# Side-chain replacements in a minibinder against a bacterial VOC domain-containing protein

The target was a bacterial VOC domain-containing protein.

Target sequence: MLASEAASDLAILNGTLHHIGVATPNALLDSKEWQLTFGLTAVSDIIYDPIPKVRVLFLSDGRKNGTLIELVEPASEDSPAGAFLNTKNRFYHVCYEVDDLERALRHVRAQGTLVLEQPMTAVAYAGRRIAWCCTRAGNFVELLERGVPHRASADPGPLVP

Starting minibinder sequence: SSSSSSDAKRFKEAIEDIASEIRERDGSSDPDADEQLYHMLNLVLQWLRGRLRSSGEDSPEAVIAKLRRVLVESGYLPPA

Predicted starting complex, target first:
């Protein structure tokens, strides 16, 4: 019964990896290194998000629906992303895109994952909501509400699909 | 310069207290599970501290209170 219920919740999440977040002291400079070294291309301009106080830039390998690299530059020393510049592990989160954010949050809480903030809209995703989580093992996961919002958005289209 | 080192000690003590409360509730004494729990709590605390610092609300007391609130909401601790 418990395993069957958990499997049903996972199927309803219909989750996919959207991006891997990489902390960097300089997103533009780091982007050039990723492009020259691995052939990724920038698919966004620099986006400033005033809530976590970061500048972000998305890189793609050119595949439709491929997982992106998100370069995350702290815009102040107080940004949560800044803590990862001082560690040896700059690959500090993954983003998992889900169909139903509230349902996903109920499920991850039941599995012992901490939900760190209430859902909020994010600048990079044209009004789609996100929520930050940390797994029992200490892995940070960003949940992103999938696709086109069910209601009209006044913002420009998403900078990153 | 004045209280940074003092804050670190308060955070460490709070994490130790919280971890003990969680283990007591679970009835576990596995050292590897304890290390994983401490690691997770420290990472979450630092993340919350950064978030609260950006709004100027990052006193050690506020950070610890937020950590406890997150843990209660996620079922690790009983409600106050």
């Amino acid at each position: 019964m418990l395993a069957s219920e958990a499997a049903s919740d996972l199927a309803i999440l219909n989750g996919t990896l959207h991006h891997i977040g990489v902390a960097t002291p300089n997103a533009l400079l780091d982007s050039k290194e990723w492009q020259l070294t691995f052939g990724l291309t920038a698919v966004s301009d620099i986006i400033y998000d005033p809530i976590p106080k970061v500048r972000v830039l998305f890189l793609s390998d050119g595949r439709k629906n491929g997982t992106l690299i998100e370069l995350v530059e702290p815009a102040s020393e107080d940004s949560p992303a800044g803590a990862f510049l001082n560690t040896k592990n700059r690959f500090y989160h993954v983003c998992y895109e889900v169909d139903d954010l509230e349902r996903a949050l109920r499920h991850v809480r039941a599995q012992g994952t901490l939900v760190l903030e209430q859902p909020m809209t994010a600048v990079a995703y044209a009004g789609r909501r996100i929520a930050w989580c940390c797994t029992r093992a200490g892995n940070f996961v960003e949940l992103l509400e999938r696709g086109v919002p069910h209601r009209a958005s006044a913002d420009p289209g998403p900078l990153v699909p | 310069s004045s209280s940074s080192s003092s804050d670190a000690k308060r955070f460490k003590e709070a994490i130790e207290d919280i971890a003990s409360e969680i283990r007591e509730r679970d009835g576990s004494s596995d050292p590897d599970a304890d290390e994983q729990l401490y690691h997770m709590l420290n990472l979450v605390l630092q993340w919350l501290r950064g978030r609260l610092r950006s709004s100027g609300e990052d006193s050690p007391e506020a950070v610890i209170a937020k950590l406890r609130r997150v843990l209660v909401e996620s079922g690790y601790l009983p409600p106050a």

All structures and binding effects described here were computed, and none were measured.

## His39Phe, Trp47Phe and Tyr76Asp

For the binder carrying His39Phe, Trp47Phe and Tyr76Asp, association with the target was predicted to be less favorable than for the starting design, which was retained. In the binder's second helix, Phe47 kept the tryptophan's packing against target Pro80, Leu116, Trp132 and Phe140 but lost Glu117, while position 39 still only grazed target Ala137. In the binder's terminal loop, Asp76 formed a salt bridge with target Arg136, but gave up the tyrosine's backbone hydrogen bond to target Gly112 and its packing on Gly112 and Leu114. The new charge pair apparently did not offset the combined losses.

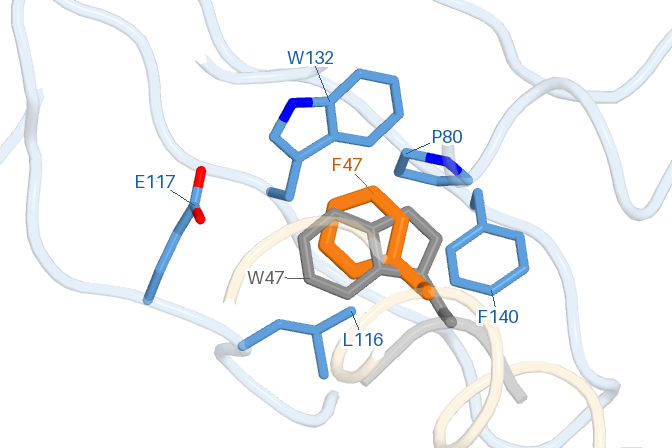
Trp47Phe is shown with the old side chain in gray, the new one in orange, and target Pro80, Leu116, Glu117, Trp132 and Phe140 in blue. The close-ups each come from a single predicted structure, whose polar contacts are dashed; the discussion ignores those that don't recur across predictions.

## Gln36His, Gly50Ala and Leu71Trp

Applied to the starting design, Gln36His, Gly50Ala and Leu71Trp disfavored predicted binding and were dropped. His36 added a hydrogen bond to the backbone of target Arg136, Ala50 settled against target Pro80, and Trp71, in the third helix, met target Leu114 as the leucine had. However, binder Met40 and Val44 both lost Leu114, and Val44 also lost target Cys134. The added bulk may have displaced the second helix, although no single replacement could be blamed.

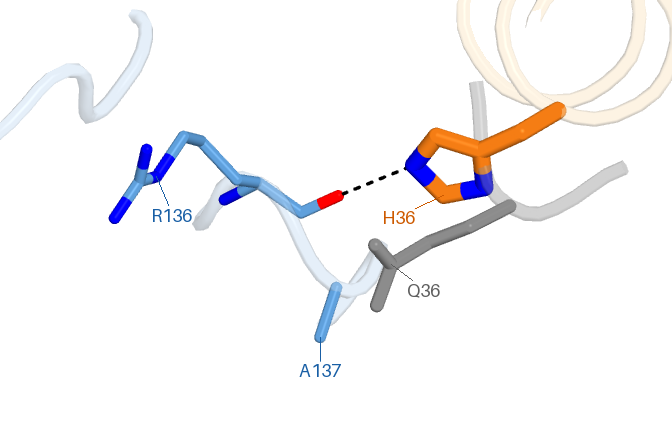
Gln36His is shown beside target Arg136 and Ala137.

## Trp47Val

The binder was altered by Trp47Val, and its modelled grip on the target was greatly loosened. Valine retained target Leu116 and Phe140 and picked up Phe84, but no longer reached Pro80, Glu117 or Trp132. A short, branched side chain was probably unable to cover the broad surface occupied by the indole ring, so tryptophan stayed.

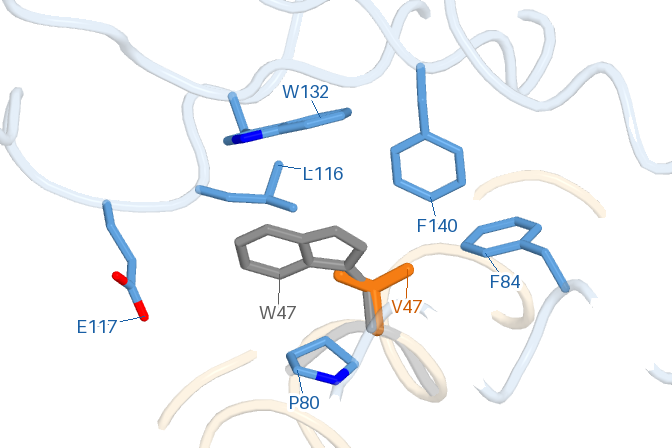
Trp47Val is shown among target Pro80, Phe84, Leu116, Glu117, Trp132 and Phe140.

## Gln36Trp, Gly50Phe and Arg53Lys

The variant with Gln36Trp, Gly50Phe and Arg53Lys was a much weaker predicted hit than the best design so far and was discarded. Trp36 rested on target Ala137, as glutamine had, and Phe50 packed on target Pro80 and Ala83. Lys53 scarcely reached target Asp78, against which the arginine had packed, and binder Ser54 lost its packing on target Lys53. A ring in place of glycine may have pushed this end of the helix away, but its effect was not isolated.

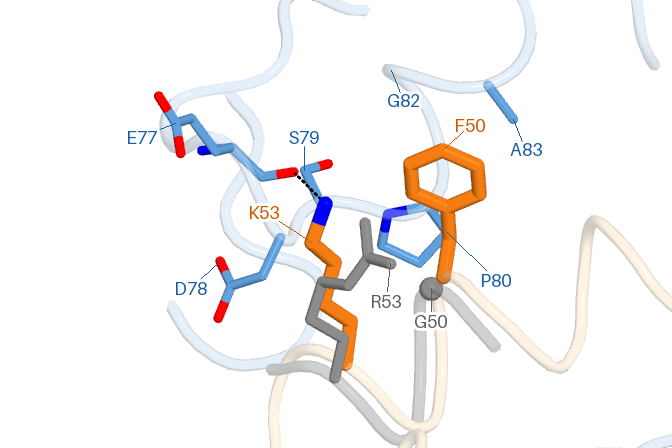
Gly50Phe and Arg53Lys are shown near target Asp78, Pro80 and Ala83.

## Glu73Asp

With Glu73Asp, predicted association was on par with that of the best design so far, and the replacement was not adopted. Both acidic side chains made only marginal contact with target Arg109 from the binder's third helix. Shortening so peripheral a residue, while preserving its charge, presumably changed little.

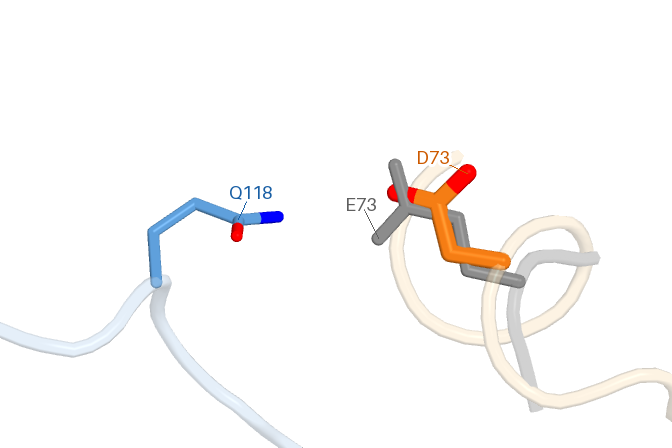
Glu73Asp is shown with target Gln118.

## Tyr76Gln

Introducing Tyr76Gln was predicted to disfavor binding, so tyrosine was kept. Glutamine lay against target Arg136 but reproduced neither the hydrogen bonds to target Gly112 and Arg136 nor the packing on Gly112 and Leu114. Binder Gln36 and Val44 also lost target Ala137 and Leu116, respectively. A flexible amide seemed a poor substitute for a rigid ring with a polar tip.

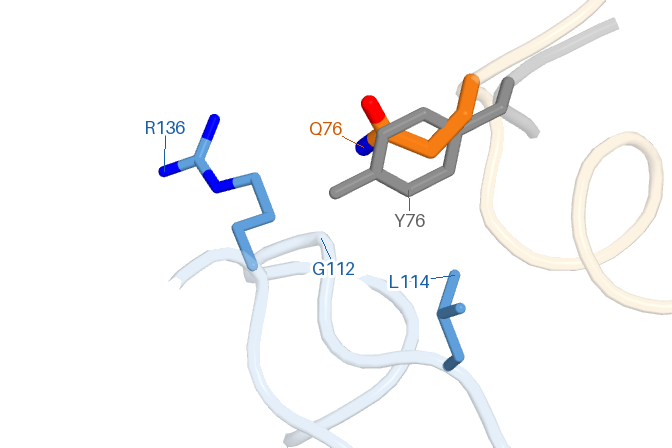
Tyr76Gln is shown beside target Gly112, Leu114 and Arg136.

## Gly50Asn, Arg51Gln and Val70Gln

Altering the binder by Gly50Asn, Arg51Gln and Val70Gln loosened its computed grip considerably, and none was carried forward. Asn50 packed on target Pro80, but Gln51 offered target Glu117 only a neutral hydrogen bond where arginine had made a salt bridge. Binder Trp47 lost Glu117 as well. In the third helix, polar Gln70 merely brushed target Leu114, on which valine had packed. Both the missing charge pair and the poorer hydrophobic contact could have contributed.

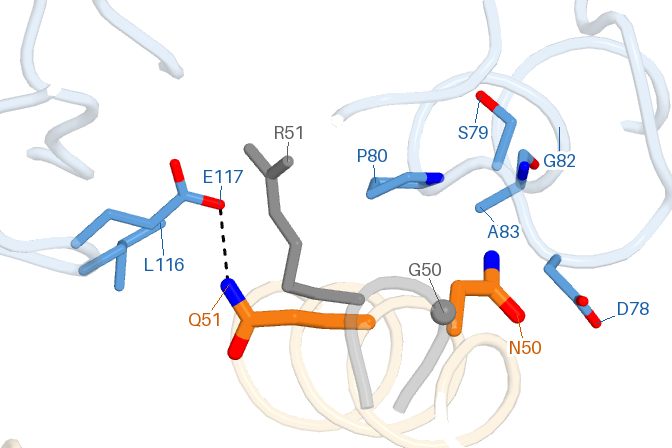
Arg51Gln and Gly50Asn are shown near target Asp78, Pro80, Leu116 and Glu117.

## Trp47Leu

The binder with Trp47Leu was a far weaker hit in the predictions and was set aside. Leucine reached target Leu116, Trp132 and Phe140, but not Pro80 or Glu117. Binder Met40, Val44 and Leu48 gained contacts, while Leu43, Ser54 and Tyr76 lost some. Taken with the valine result, this suggested that hydrophobicity alone could not replace a large, flat ring.

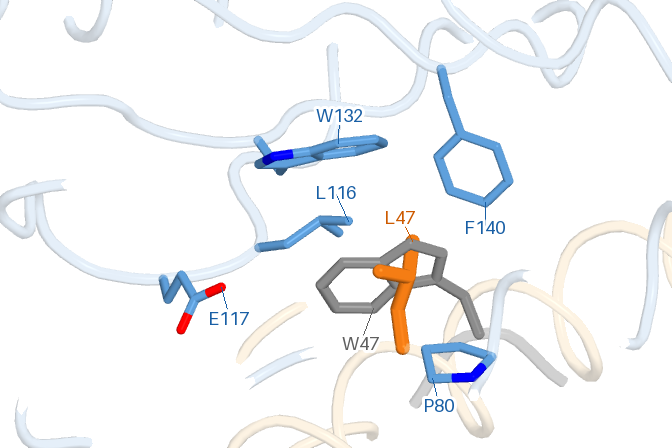
Trp47Leu is shown among target Pro80, Leu116, Glu117, Trp132 and Phe140.

## Leu43Phe

For the binder carrying Leu43Phe, modelled association was strongly disfavored relative to the best design so far, which remained unchanged. Leucine, one helical turn from binder Trp47, had packed on target Gly138 and Phe140, whereas phenylalanine kept only Phe140. The ring may have been too bulky to fit beside the glycine, though the lost contact alone hardly explained so large an effect.

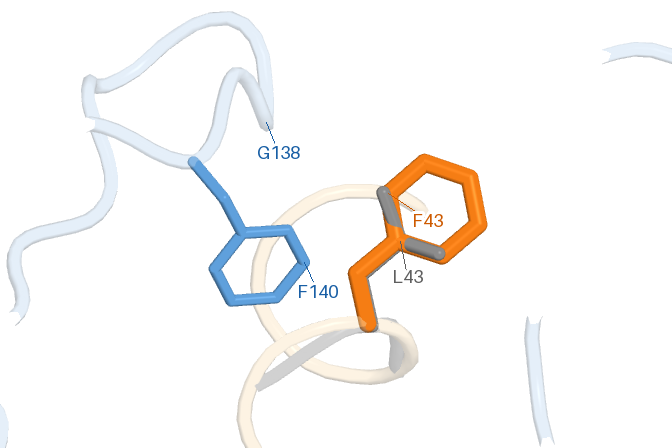
Leu43Phe is shown against target Gly138 and Phe140.

## Trp47Phe

Applied alone, Trp47Phe disfavored predicted binding and was not retained. Phenylalanine met the same target residues as tryptophan, namely Pro80, Leu116, Glu117, Trp132 and Phe140, so no missing partner accounted for the decline. The smaller ring probably covered them less completely. The penalty was milder than with valine or leucine, consistent with a preference for aromatic surface area.

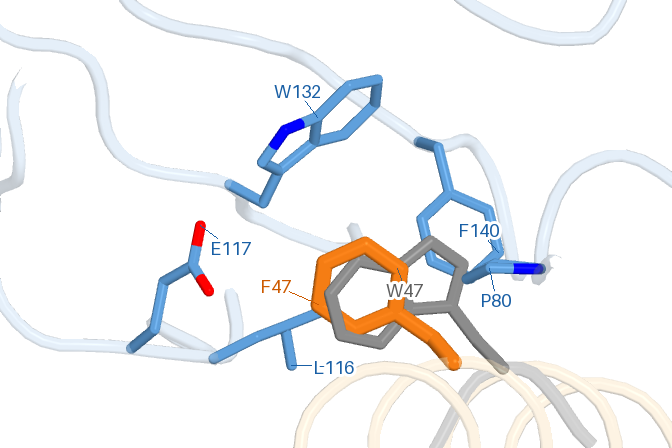
Trp47Phe is shown among target Pro80, Leu116, Glu117, Trp132 and Phe140.

## Tyr76Ile

The binder was altered by Tyr76Ile, which loosened its predicted grip and was rejected. Isoleucine packed on target Leu114 and Arg136, but its side chain could form no hydrogen bonds, and it lost target Gly112 entirely. Binder Gln36 again lost target Ala137. Since glutamine had also fallen short, the site appeared to favor tyrosine's combination of ring and hydroxyl.

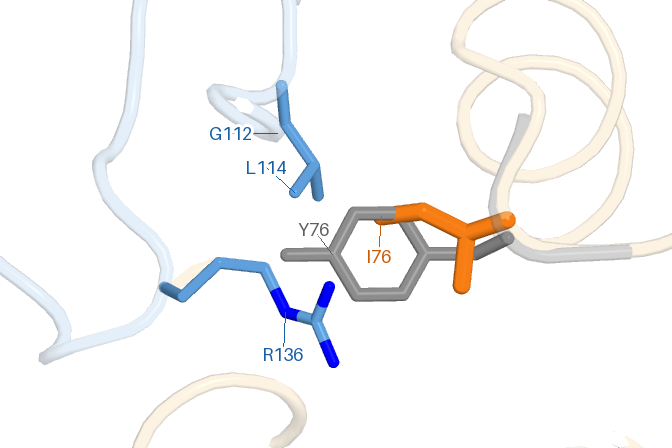
Tyr76Ile is shown beside target Gly112, Leu114 and Arg136.

## Leu43Phe, Arg53Pro and Glu73Lys

The variant combining Leu43Phe, Arg53Pro and Glu73Lys was a much weaker computed hit and was abandoned. It could not be placed reliably on the target, so its contacts could not be interpreted. Phe43 had already been costly alone. In addition, proline may have distorted the second helix where arginine had met target Asp78, and Lys73 may have been repelled by target Arg109.

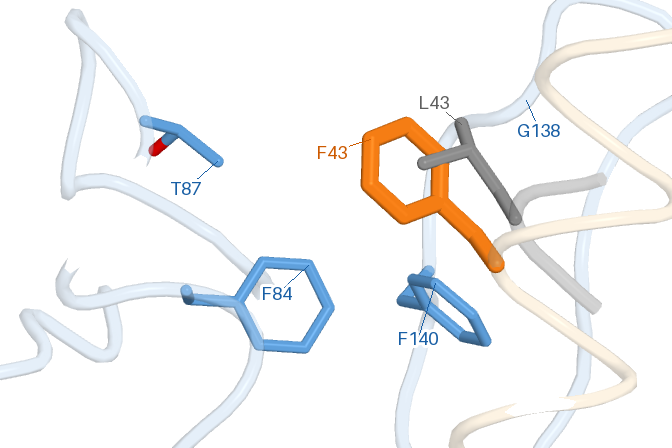
Leu43Phe is shown with target Phe84, Thr87, Gly138 and Phe140.

## Leu43Gln

For the binder carrying Leu43Gln, predicted association was favored over that of the starting design, and this variant became the best design so far. Glutamine preserved leucine's packing on target Gly138 and Phe140 and added a hydrogen bond to the Gly138 backbone. Glycine leaves its main chain accessible, and a slender side chain ending in an amide could probably exploit this in a way that leucine and phenylalanine could not.

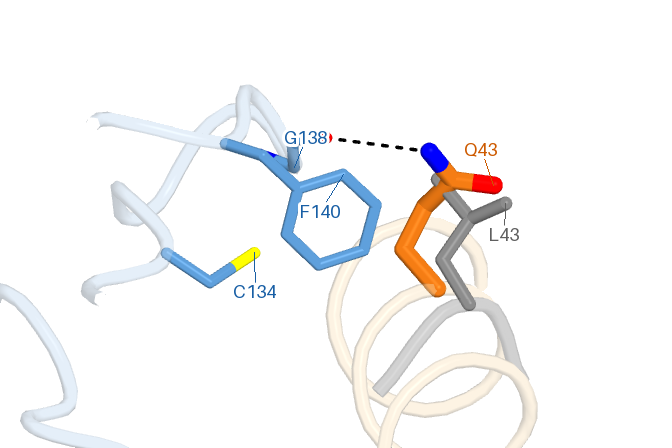
Leu43Gln is shown beside target Cys134, Gly138 and Phe140.

## Gln46Asn, Ser54Leu and Val70Ile

Applied to the Leu43Gln design, Gln46Asn, Ser54Leu and Val70Ile favored predicted binding, and all were carried forward in the new best design so far. Near the end of the second helix, Leu54 exchanged serine's backbone hydrogen bond with target Lys53 for packing against target Lys53, Asp78 and Pro80. Ile70 kept valine's contacts with target Leu114 and Leu116, while Asn46 withdrew from an already faint contact with target Ala83, Phe84 and Thr87. Binder Ser74 lost its packing on Leu114 but gained a hydrogen bond to the backbone of target Thr113. Broader packing at position 54 was a plausible contributor, although no variant isolated it.

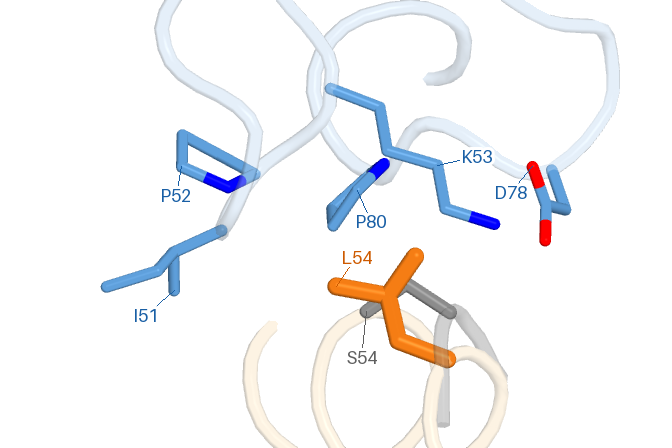
Ser54Leu is shown near target Ile51, Pro52, Lys53, Asp78 and Pro80.

## Ser4Thr, Asp32Glu and Ser74Ala

The binder was next altered by Ser4Thr, Asp32Glu and Ser74Ala. Its modelled grip stayed about the same, and the replacements were not kept. Positions 4 and 32 had no persistent target contact before or after. Ala74 lost the hydrogen bond to target Thr113, but binder Glu73 gained a salt bridge with target Arg109, and binder Val44 gained packing on target Leu114. These shifts may have cancelled out.

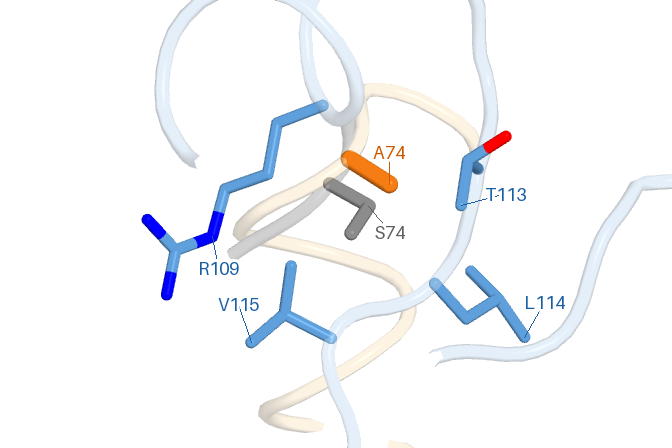
Ser74Ala is shown beside target Arg109, Thr113, Leu114 and Val115.

## Ala33Asn

The binder with Ala33Asn was a predicted hit comparable to the best design so far, which was retained. Neither side chain at this position in the second helix engaged the target consistently, which probably explained why added polarity made little difference.

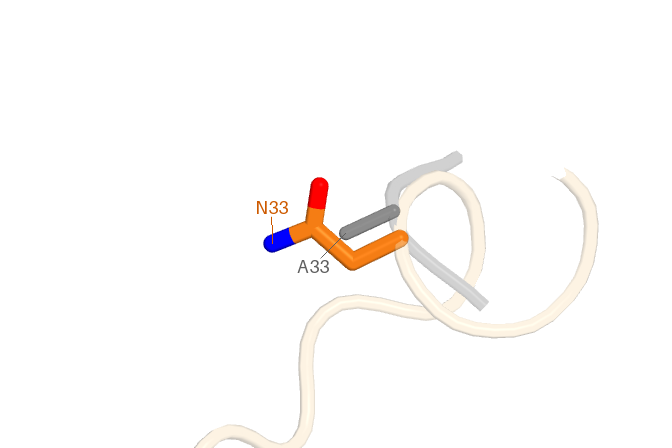
Ala33Asn is shown with no target residue close enough to be drawn.

## Leu54Phe

For the binder carrying Leu54Phe, computed association was disfavored relative to the best design so far, so leucine stayed. Phenylalanine kept target Asp78 and Pro80 but lost target Lys53. Binder Arg51 gained packing on Pro80, while binder Ser74 lost its hydrogen bond to target Thr113. The rigid ring perhaps fitted this site less well than leucine and shifted the binder.

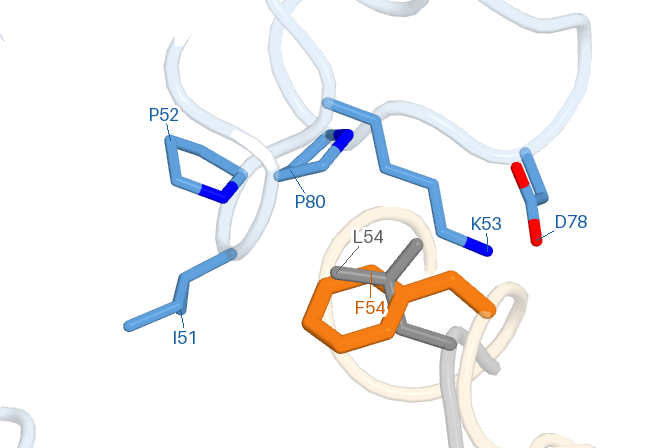
Leu54Phe is shown near target Ile51, Pro52, Lys53, Asp78 and Pro80.

## Leu54Tyr, Leu71Ile and Tyr76Glu

Applied to the best design so far, Leu54Tyr, Leu71Ile and Tyr76Glu strongly disfavored predicted binding and were discarded. Tyr54 packed on target Ile51 and Lys53, leaving Asp78 and Pro80, while Ile71 preserved contact with target Leu114. Glu76 lost the tyrosine's hold on target Gly112 and Leu114 and only skimmed Arg136. Binder Ser74 again lost its bond to target Thr113. The result agreed with earlier penalties for a ring at position 54 and for removing Tyr76, but their shares could not be separated.

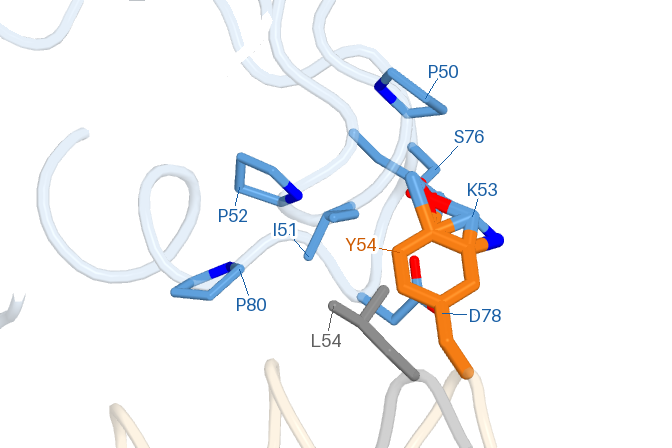
Leu54Tyr is shown near target Ile51, Lys53, Asp78 and Pro80.

## The resulting design and the target's preferences

The best design overall carried Leu43Gln, Gln46Asn, Ser54Leu and Val70Ile. It was predicted to bind better than the starting design, with a confidently modelled interface.

Final minibinder sequence: SSSSSSDAKRFKEAIEDIASEIRERDGSSDPDADEQLYHMLNQVLNWLRGRLRLSGEDSPEAVIAKLRRILVESGYLPPA

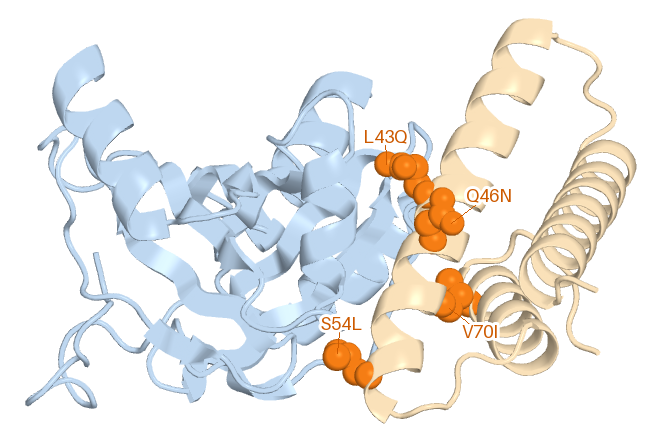
The whole final complex is shown with the target in pale blue, the binder in pale orange, and side chains that differ from the start as orange spheres.

The predictions favored a large aromatic side chain, best supplied by tryptophan, at binder position 47, against target Leu116, Glu117, Trp132 and Phe140. At position 43 they favored glutamine, which both packed and hydrogen-bonded to the backbone of target Gly138. At position 76 they favored tyrosine, against target Gly112 and Leu114, and at position 54 leucine rather than phenylalanine, against target Lys53, Asp78 and Pro80.

Hydrophobic binder residues Met40, Val44, Ile70 and Leu71 covered the patch around target Leu114 and Leu116, while binder Arg51 paired with target Glu117 and binder Arg53 hydrogen-bonded to the backbone of target Asp78. Their individual importance was not established. Binder positions 4, 32, 33, 73 and 74 tolerated modest changes.

The predictions argued against smaller residues at binder position 47, phenylalanine at 43 or 54, and the loss of Tyr76. Every variant that enlarged binder Gly50 also fared worse, although always alongside other replacements. Overall, they favored close-fitting side chains that added packing or a hydrogen bond while leaving the existing hydrophobic contacts in place.